# Mutating a minibinder against an HxlR-type protein

The target is a bacterial HTH hxlR-type domain-containing protein.

Target sequence: MMNYLARRNLVHNCPLTATWAAIGGKWKMTIIYWLAETPRHFAALRRKLNDVSDGISEKVLTQQLSELVADGIITRRSTGAIPAPVVYSLSEYGNSVLPMLEAVKVWGARHLERTRAASGNAQGEMSCMAVRSLEDGLIIQR

Starting binder: SVQAVRVFLLLLYQAVQRHADGLKAKLRAEGSKEAKKEIKEIEAYQKKVADEMADNLKIYSKIYDMKQAEANQ

Backbone model:
């Protein structure tokens, strides 16, 4: 596995692709997002996902949750009652994703502040337009 | 926040695709039968990732619109 075969599958043995597999894709980051707000039962989570998509089948959601549990990103807990509804929660490890999201925001805020200070010597309205154009150029916040 | 998620995933997506493109360039320089097969596998992976990102962007667009509607009430 650590031989020439590992070298031949470099796209799959890279930290970037590992991160995409763990939290990327169509559903996983949205699941993490909703569970970061509060623990949820399966039906409640499925309903929220259906509200923002073309829908997710129970089979697909079960598979997505199983993969997130296997990766240690979420935890699955039975409440002990009968019938025992299962509650999903973001794990301590899964919570480590959230600072990565904040790092982008923090750096961008510092850059905007630095840009305002640098352009504060120019024109007031043009300085605001330049900052606004930078934000628009980062169209990734759509 | 919803915007931070969109930014993070888009940056991650672009980094994944750039990494894959770099691997394909190296494999093309090798030119072996094995390298050509690996290029095809990388292209299939890249398509899968692209389709997932496109679907994800639609989801986050809906989440953003929903949050804006709630804020306006």
């Amino acid at each position: 596995m650590m031989n020439y075969l590992a070298r031949r599958n470099l796209v799959h043995n890279c930290p970037l692709t590992a991160t995409w597999a763990a939290i990327g894709g169509k559903w996983k980051m949205t699941i993490i997002y909703w569970l970061a707000e509060t623990p949820r039962h399966f039906a409640a989570l499925r309903r929220k996902l259906n509200d923002v998509s073309d829908g997710i089948s129970e089979k697909v959601l079960t598979q997505q949750l199983s993969e997130l549990v296997a990766d240690g990103i979420i935890t699955r807990r039975s409440t002990g009652a009968i019938p025992a509804p299962v509650v999903y929660s973001l794990s301590e490890y899964g919570n480590s994703v959230l600072p990565m999201l904040e790092a982008v925001k923090v750096w961008g805020a510092r850059h905007l502040e630095r840009t305002r200070a640098a352009s504060g010597n120019a024109q007031g309205e043009m300085s605001c337009m330049a900052v606004r154009s930078l934000e628009d150029g980062l169209i990734i916040q759509r | 926040s919803v915007q931070a998620v969109r930014v993070f995933l888009l940056l991650l997506y672009q980094a994944v695709q750039r990494h894959a493109d770099g691997l394909k360039a190296k494999l093309r320089a090798e030119g072996s039968k094995e390298a050509k097969k690996e290029i095809k596998e990388i292209e299939a992976y890249q398509k899968k990732v692209a389709d997932e990102m496109a679907d994800n962007l639609k989801i986050y667009s809906k989440i953003y619109d929903m949050k804006q509607a709630e804020a306006n009430q």

All structures and outcomes here are computed predictions, and none has been tested by experiment.

## Along the binder's second helix

Problem 1. Binder Y60 rests against target T30 and hydrogen-bonds to both its side chain and its backbone. What happens when Y60F removes the hydroxyl?

Solution. The mutation is predicted to be beneficial and is carried forward. The hydrogen bonds are gone, but the ring now lies among target M29, T30 and Y33, while binder I59 reaches target T30 and binder I63 reaches target Y33. This largely nonpolar patch probably rewards a well-seated ring more than a polar group.

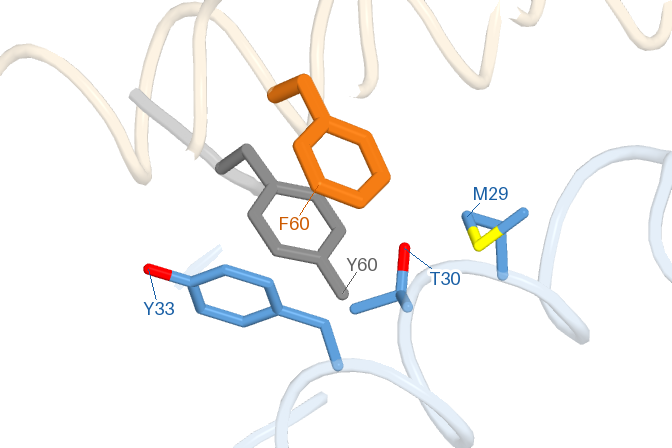
Y60F beside target M29, T30 and Y33, with the old side chain gray, the new one orange and the target's residues blue. In every panel, a dashed line is a polar contact in that particular model; the text counts only contacts that most of the models share.

Problem 2. Binder E38 only grazes target Y4 and R8. How does the hydrophobic replacement E38L fare?

Solution. It is predicted to be neutral and is not kept. Leucine lies against target Y4, R7 and R8, while binder L12 loses target L16. Added contact at this end of the interface may be worth little.

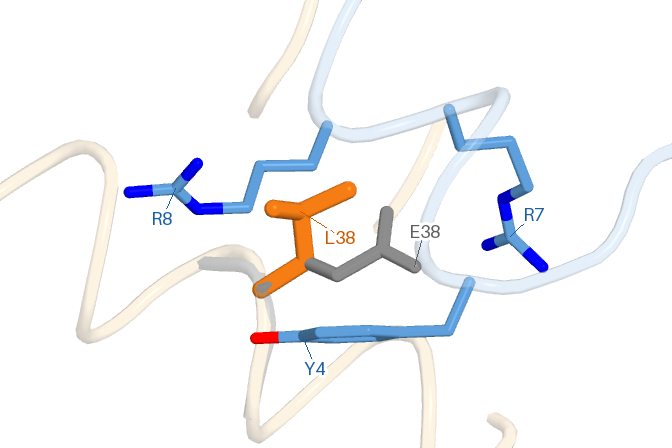
E38L with target Y4, R7 and R8, the old binder superimposed on the new pose.

Problem 3. What if the same glutamate, at the fringe of target Y4 and R8, becomes a shorter, uncharged amide through E38N?

Solution. Computed binding holds steady, and E38 stays. Asparagine hydrogen-bonds to target N3, so a polar contact here seems no more valuable than a nonpolar one.

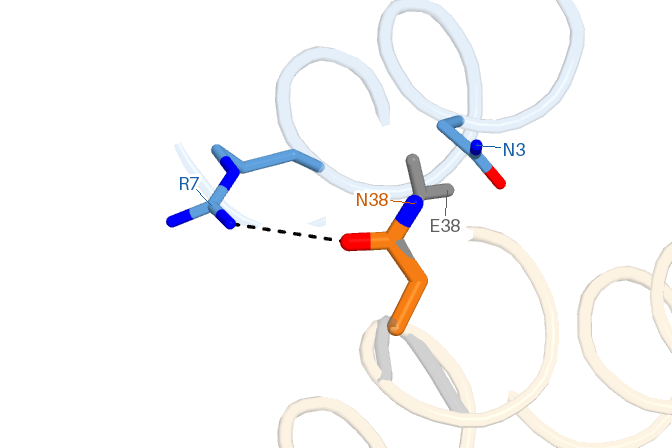
E38N with target N3 and R7, the old binder superimposed on the new pose.

Problem 4. Binder Y45 brushes target T17 and W20, and binder D55 forms a salt bridge with target K26. What do Y45L and D55W do together?

Solution. The pair is inferior by the score and is dropped. L45 meets target M2 and W20, while W55 lies against target K26, W27 and S53 and hydrogen-bonds to the K26 backbone. The binder also shifts, parting its V16 from target L16 and its M53 from target W20. That displacement may outweigh the gains, though neither mutation can be singled out.

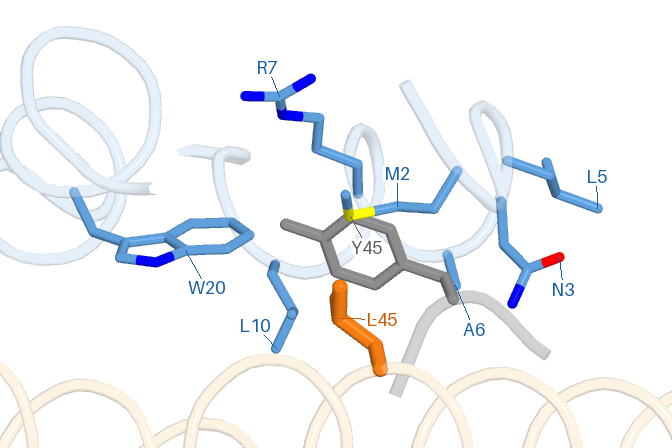
Y45L among target residues including M2, L10 and W20.

## Across the face of both helices

Problem 5. Binder V2, at the start of the first helix, leans on target Y33. What comes of lengthening it with V2L?

Solution. Computed binding goes down, so valine stays. Leucine still meets target Y33, but binder F60 and I63 both lose that ring. The larger side chain may disturb a contact that the two helices share.

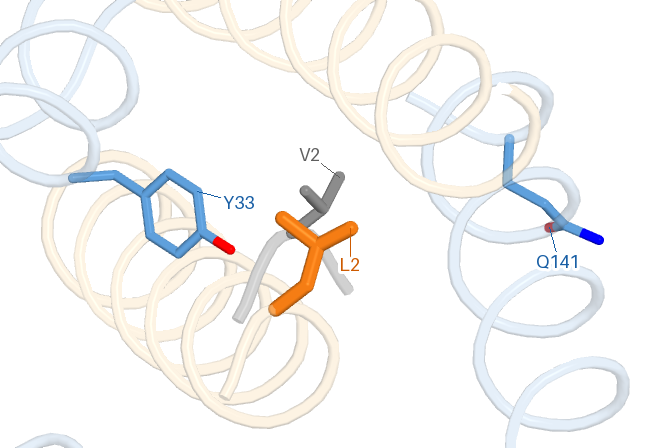
V2L with target Y33 and Q141.

Problem 6. Binder Y45 has only slight contact with target T17 and W20. Does exchanging its ring for a branched chain, Y45I, matter?

Solution. The score hardly moves, and the mutation is set aside. Isoleucine finds target Y4, while binder V5 and V16 lose target M29 and L16, respectively. The aromatic ring appears dispensable.

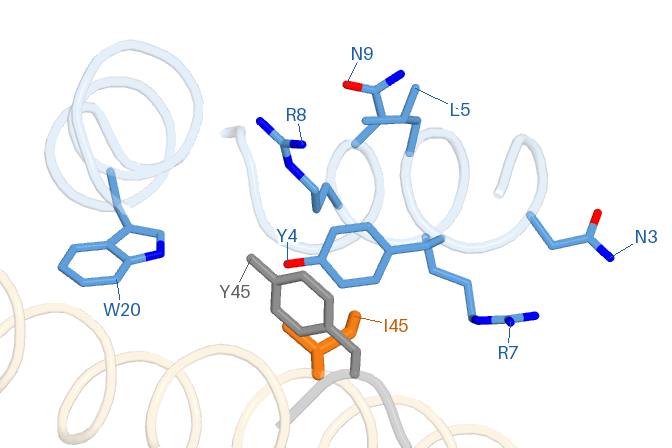
Y45I among target residues including Y4, R8 and W20.

Problem 7. Binder L12 nestles among target L16, T19 and W20. How does this site respond to L12Y?

Solution. The variant is a poorer predicted binder and is discarded. Tyrosine keeps target L16 and T19, but both it and binder Y13 are out of contact with target W20. A long, hydroxyl-tipped ring probably suits this hydrophobic site less well than leucine.

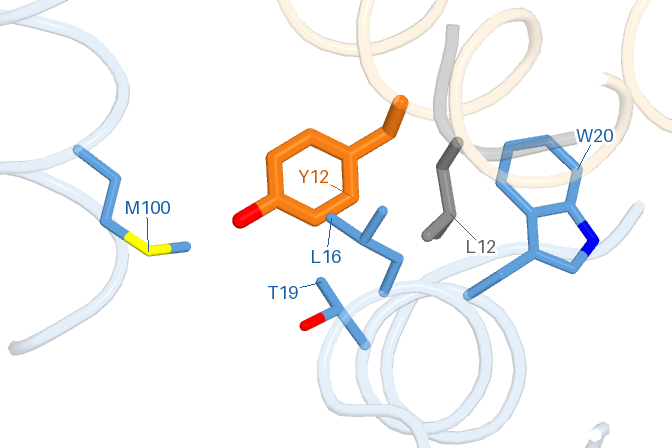
L12Y with target L16, T19, W20 and M100.

Problem 8. Binder D55 pairs its negative charge with target K26. What does D55Y do on its own?

Solution. The prediction is neutral, and D55 remains. Tyrosine spreads over target K26, W27 and S53 and hydrogen-bonds to the backbone of target D54. These gains may simply offset the losses, which include the salt bridge and binder I59's contact with target K26.

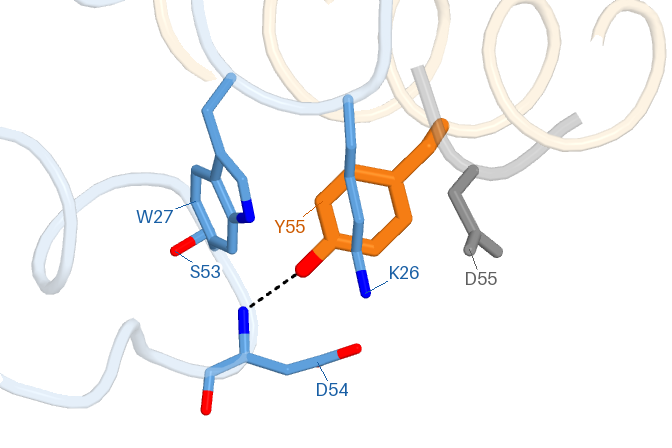
D55Y with target K26, W27, S53 and D54.

Problem 9. Binder L11 just reaches target V104, and binder Y45 skims target T17 and W20. What follows from L11F with Y45L?

Solution. Computed binding is about unchanged, and neither is adopted. F11 takes up target L16 as binder V16 lets go of it, perhaps an even trade, and L45 only brushes target R8. Since Y45L is tolerated here, it seems unlikely to explain round 4 alone.

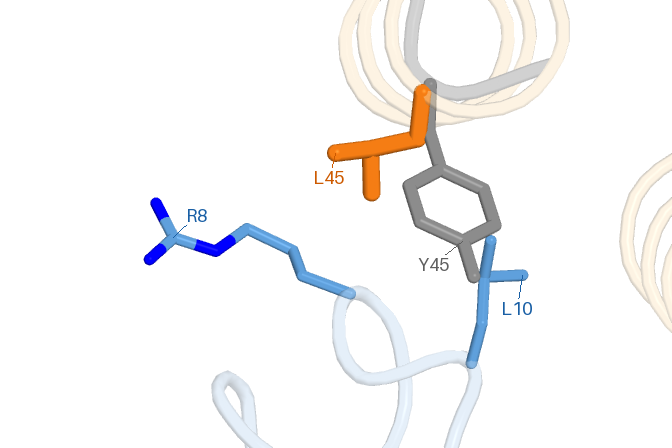
Y45L with target R8 and L10, the old binder superimposed on the new pose.

Problem 10. Binder E38 lightly touches target Y4 and R8, and binder D55 is salt-bridged to target K26. What if E38S and D55S remove both charges?

Solution. The variant ties with the best design so far, which stands. S38 grazes target R8, and S55 still touches target K26. As in round 8, the salt bridge appears not to be essential.

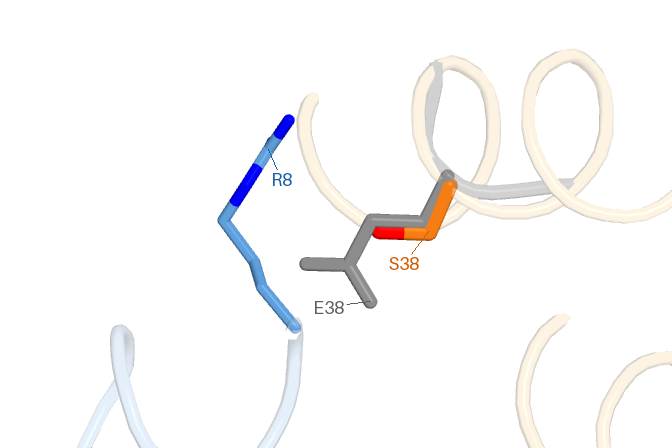
E38S with target R8, the old binder superimposed on the new pose.

Problem 11. Binder F8 sits among target I23, M100 and L101, and binder N56 hydrogen-bonds to the backbone of target G25 and K26. What is the effect of F8D with N56D?

Solution. Computed binding goes down sharply, and the pair is rejected. The binder can no longer be placed reliably, so no new contacts can be described. D8 would put a charge in a hydrophobic pocket, and the D56 side chain cannot donate hydrogen bonds to backbone carbonyls. Either or both could be responsible.

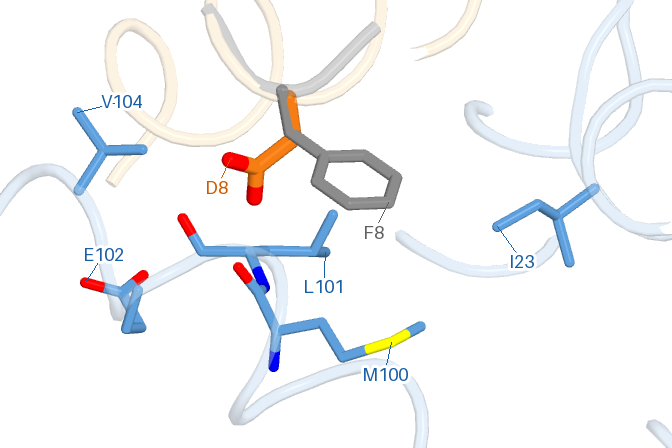
F8D with target I23, M100, L101, E102 and V104, the variant superimposed on the earlier design's pose.

Problem 12. Binder Q3 has no consistent partner on the target. Does the much larger side chain of Q3W change anything?

Solution. The mutation is predicted to be neutral and is left behind. Tryptophan finds no lasting partner either, which suggests that extra bulk here has little to engage.

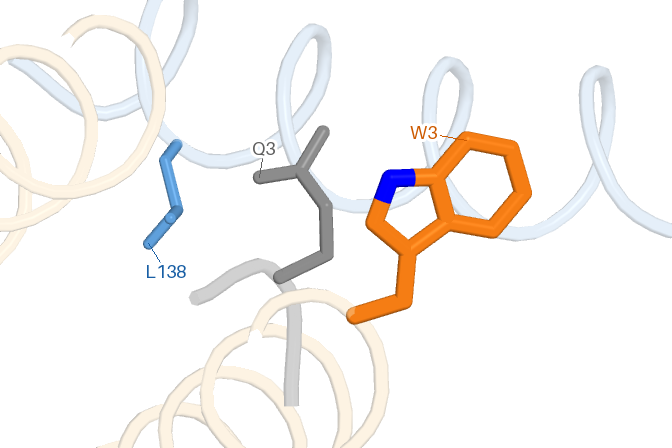
Q3W with target L138.

Problem 13. Binder L12 contacts target L16, T19 and W20, while binder M66 lies against target W34 and V52. How do the polar replacements L12Q and M66N fare?

Solution. Together they are predicted to be deleterious, and both are dropped. Q12 retains only target T19, N66 scarcely reaches target V52, and binder K67 loses its salt bridge to target E37. Amides probably cover these nonpolar surfaces poorly, though the cost cannot be divided between them.

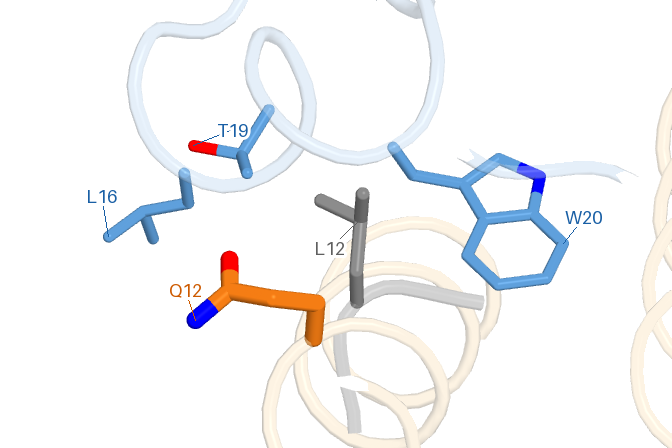
L12Q with target L16, T19 and W20.

Problem 14. Binder F8 occupies the pocket of target I23, M100 and L101, and binder K62 rests on target V52. What about tyrosine at both, F8Y and K62Y?

Solution. This variant is inferior by the score and is not kept. Y8 holds the same neighbors and adds target V104, and Y62 still meets target V52, so the contacts offer no clear explanation. Burying a hydroxyl at position 8 might be costly, but this round does not isolate it.

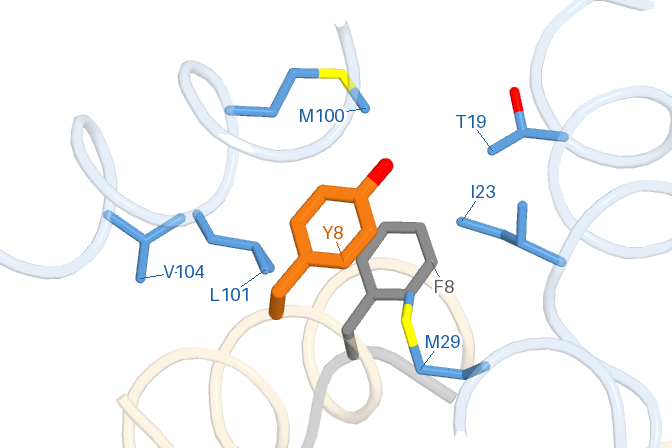
F8Y among target residues including I23, M100, L101 and V104.

Problem 15. Binder Y45 is still in glancing contact with target T17 and W20. What if Y45F keeps the ring and removes the hydroxyl?

Solution. Computed binding stays level, and tyrosine is retained. Phenylalanine settles against target V11, H12 and T17, while binder D55 loses its salt bridge to target K26. Closer packing at position 45 seems to bring little net return.

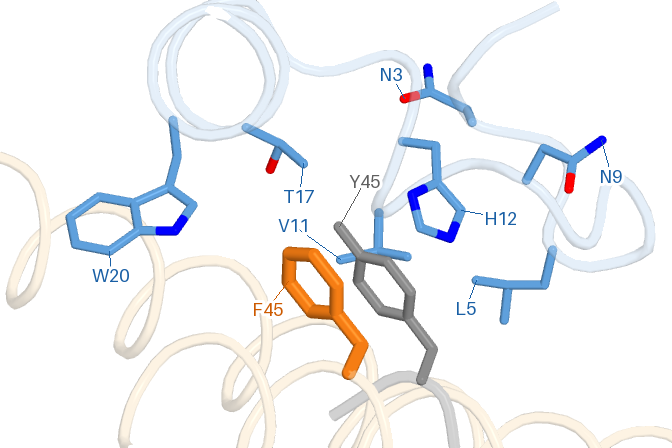
Y45F among target residues including V11, H12, T17 and W20.

## The first helix and its surroundings

Problem 16. Binder R6 makes no stable contact with the target, and binder H19 touches target C14. What do R6M and H19Y do together?

Solution. Computed binding goes up, and both join Y60F in the best design so far. M6 lies against target V131 and L134, and binder V7 now reaches L134 too. Y19 keeps target C14, adds target T17 and hydrogen-bonds to the backbone of target L10. Methionine plausibly covers an unused hydrophobic patch while tyrosine reaches farther than histidine, but the credit belongs to the pair.

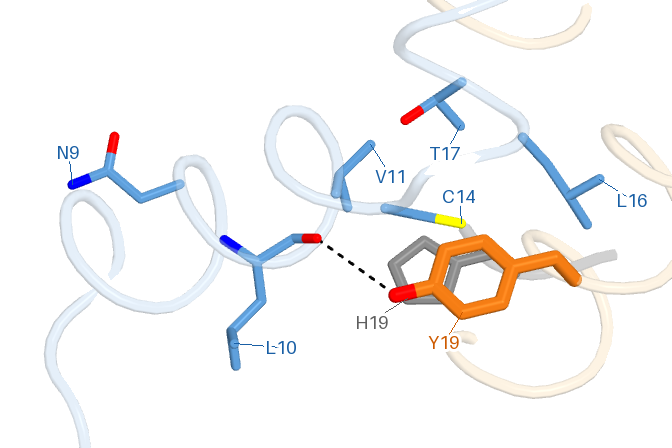
H19Y among target residues including L10, C14 and T17.

Problem 17. Binder V7 now touches target V104 and L134. What does trimming it with V7A do?

Solution. The effect is predicted to be neutral, and valine stays. Alanine only skims target V104, and other contacts lapse, including binder F8's with target M29. The contacts do not explain why this costs so little.

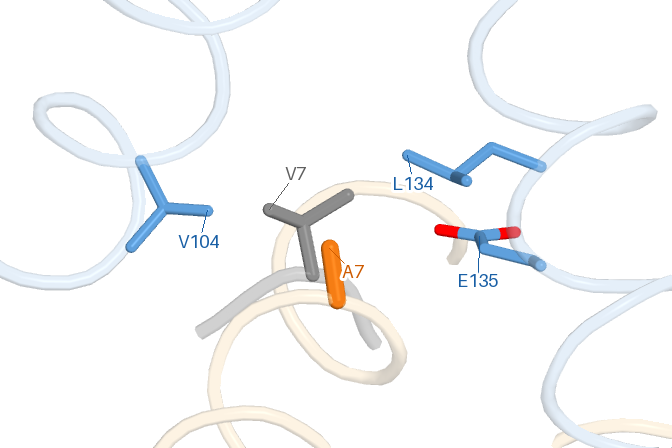
V7A with target V104, L134 and E135.

Problem 18. Binder L12 now rests on target T19 and W20, and binder F60 on target M29, T30 and Y33. What results from L12Q with F60M?

Solution. The variant is a far poorer predicted binder and is rejected. Q12 keeps only target T19, M60 keeps only target T30, and binder Y13 loses target W20. Thinning two hydrophobic patches at once probably explains the large drop, although neither mutation is tested alone.

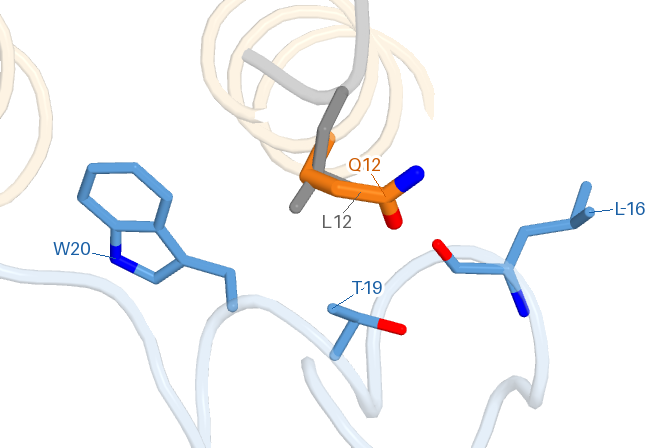
L12Q beside target L16, T19 and W20.

## The interface as a whole

The best design overall carries R6M, H19Y and Y60F. It is a far better predicted binder than the starting design, and its interface is modelled with confidence.

Final binder: SVQAVMVFLLLLYQAVQRYADGLKAKLRAEGSKEAKKEIKEIEAYQKKVADEMADNLKIFSKIYDMKQAEANQ

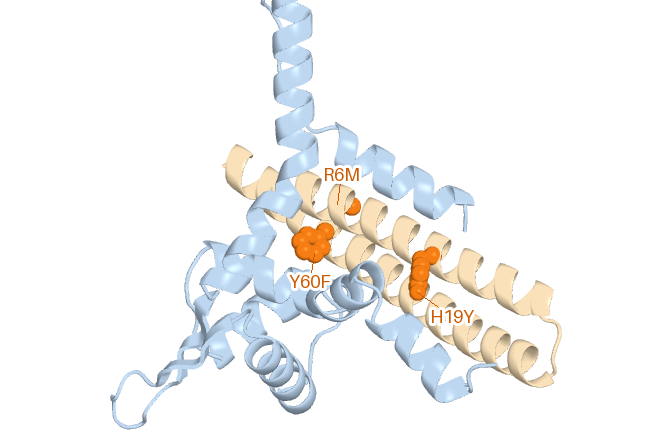
The whole final complex, with the target pale blue, the binder pale orange and the side chains that differ from the start as orange spheres.

The predictions favor a hydrophobic core of well-fitted side chains. The clearest case is phenylalanine at binder position 60, against target M29, T30 and Y33. They also favor keeping leucine at 12 against target T19 and W20, and valine at 2 beside target Y33. Binder F8, in the pocket of target I23, M100 and L101, and binder N56, bonded to the target backbone around G25, look worth preserving, though that evidence comes from paired mutations. Methionine at 6 and tyrosine at 19 are favored as a pair, reaching target V131 and L134 on one side and target L10, C14 and T17 on the other.

Binder positions 3, 7, 38, 45 and 55 accept some substitutions without predicted gain, even when contacts are added. The predictions argue against polar or charged groups in the hydrophobic core, extra bulk at positions 2 and 12, and combinations that gain local contacts while shifting the binder away from target L16 and W20.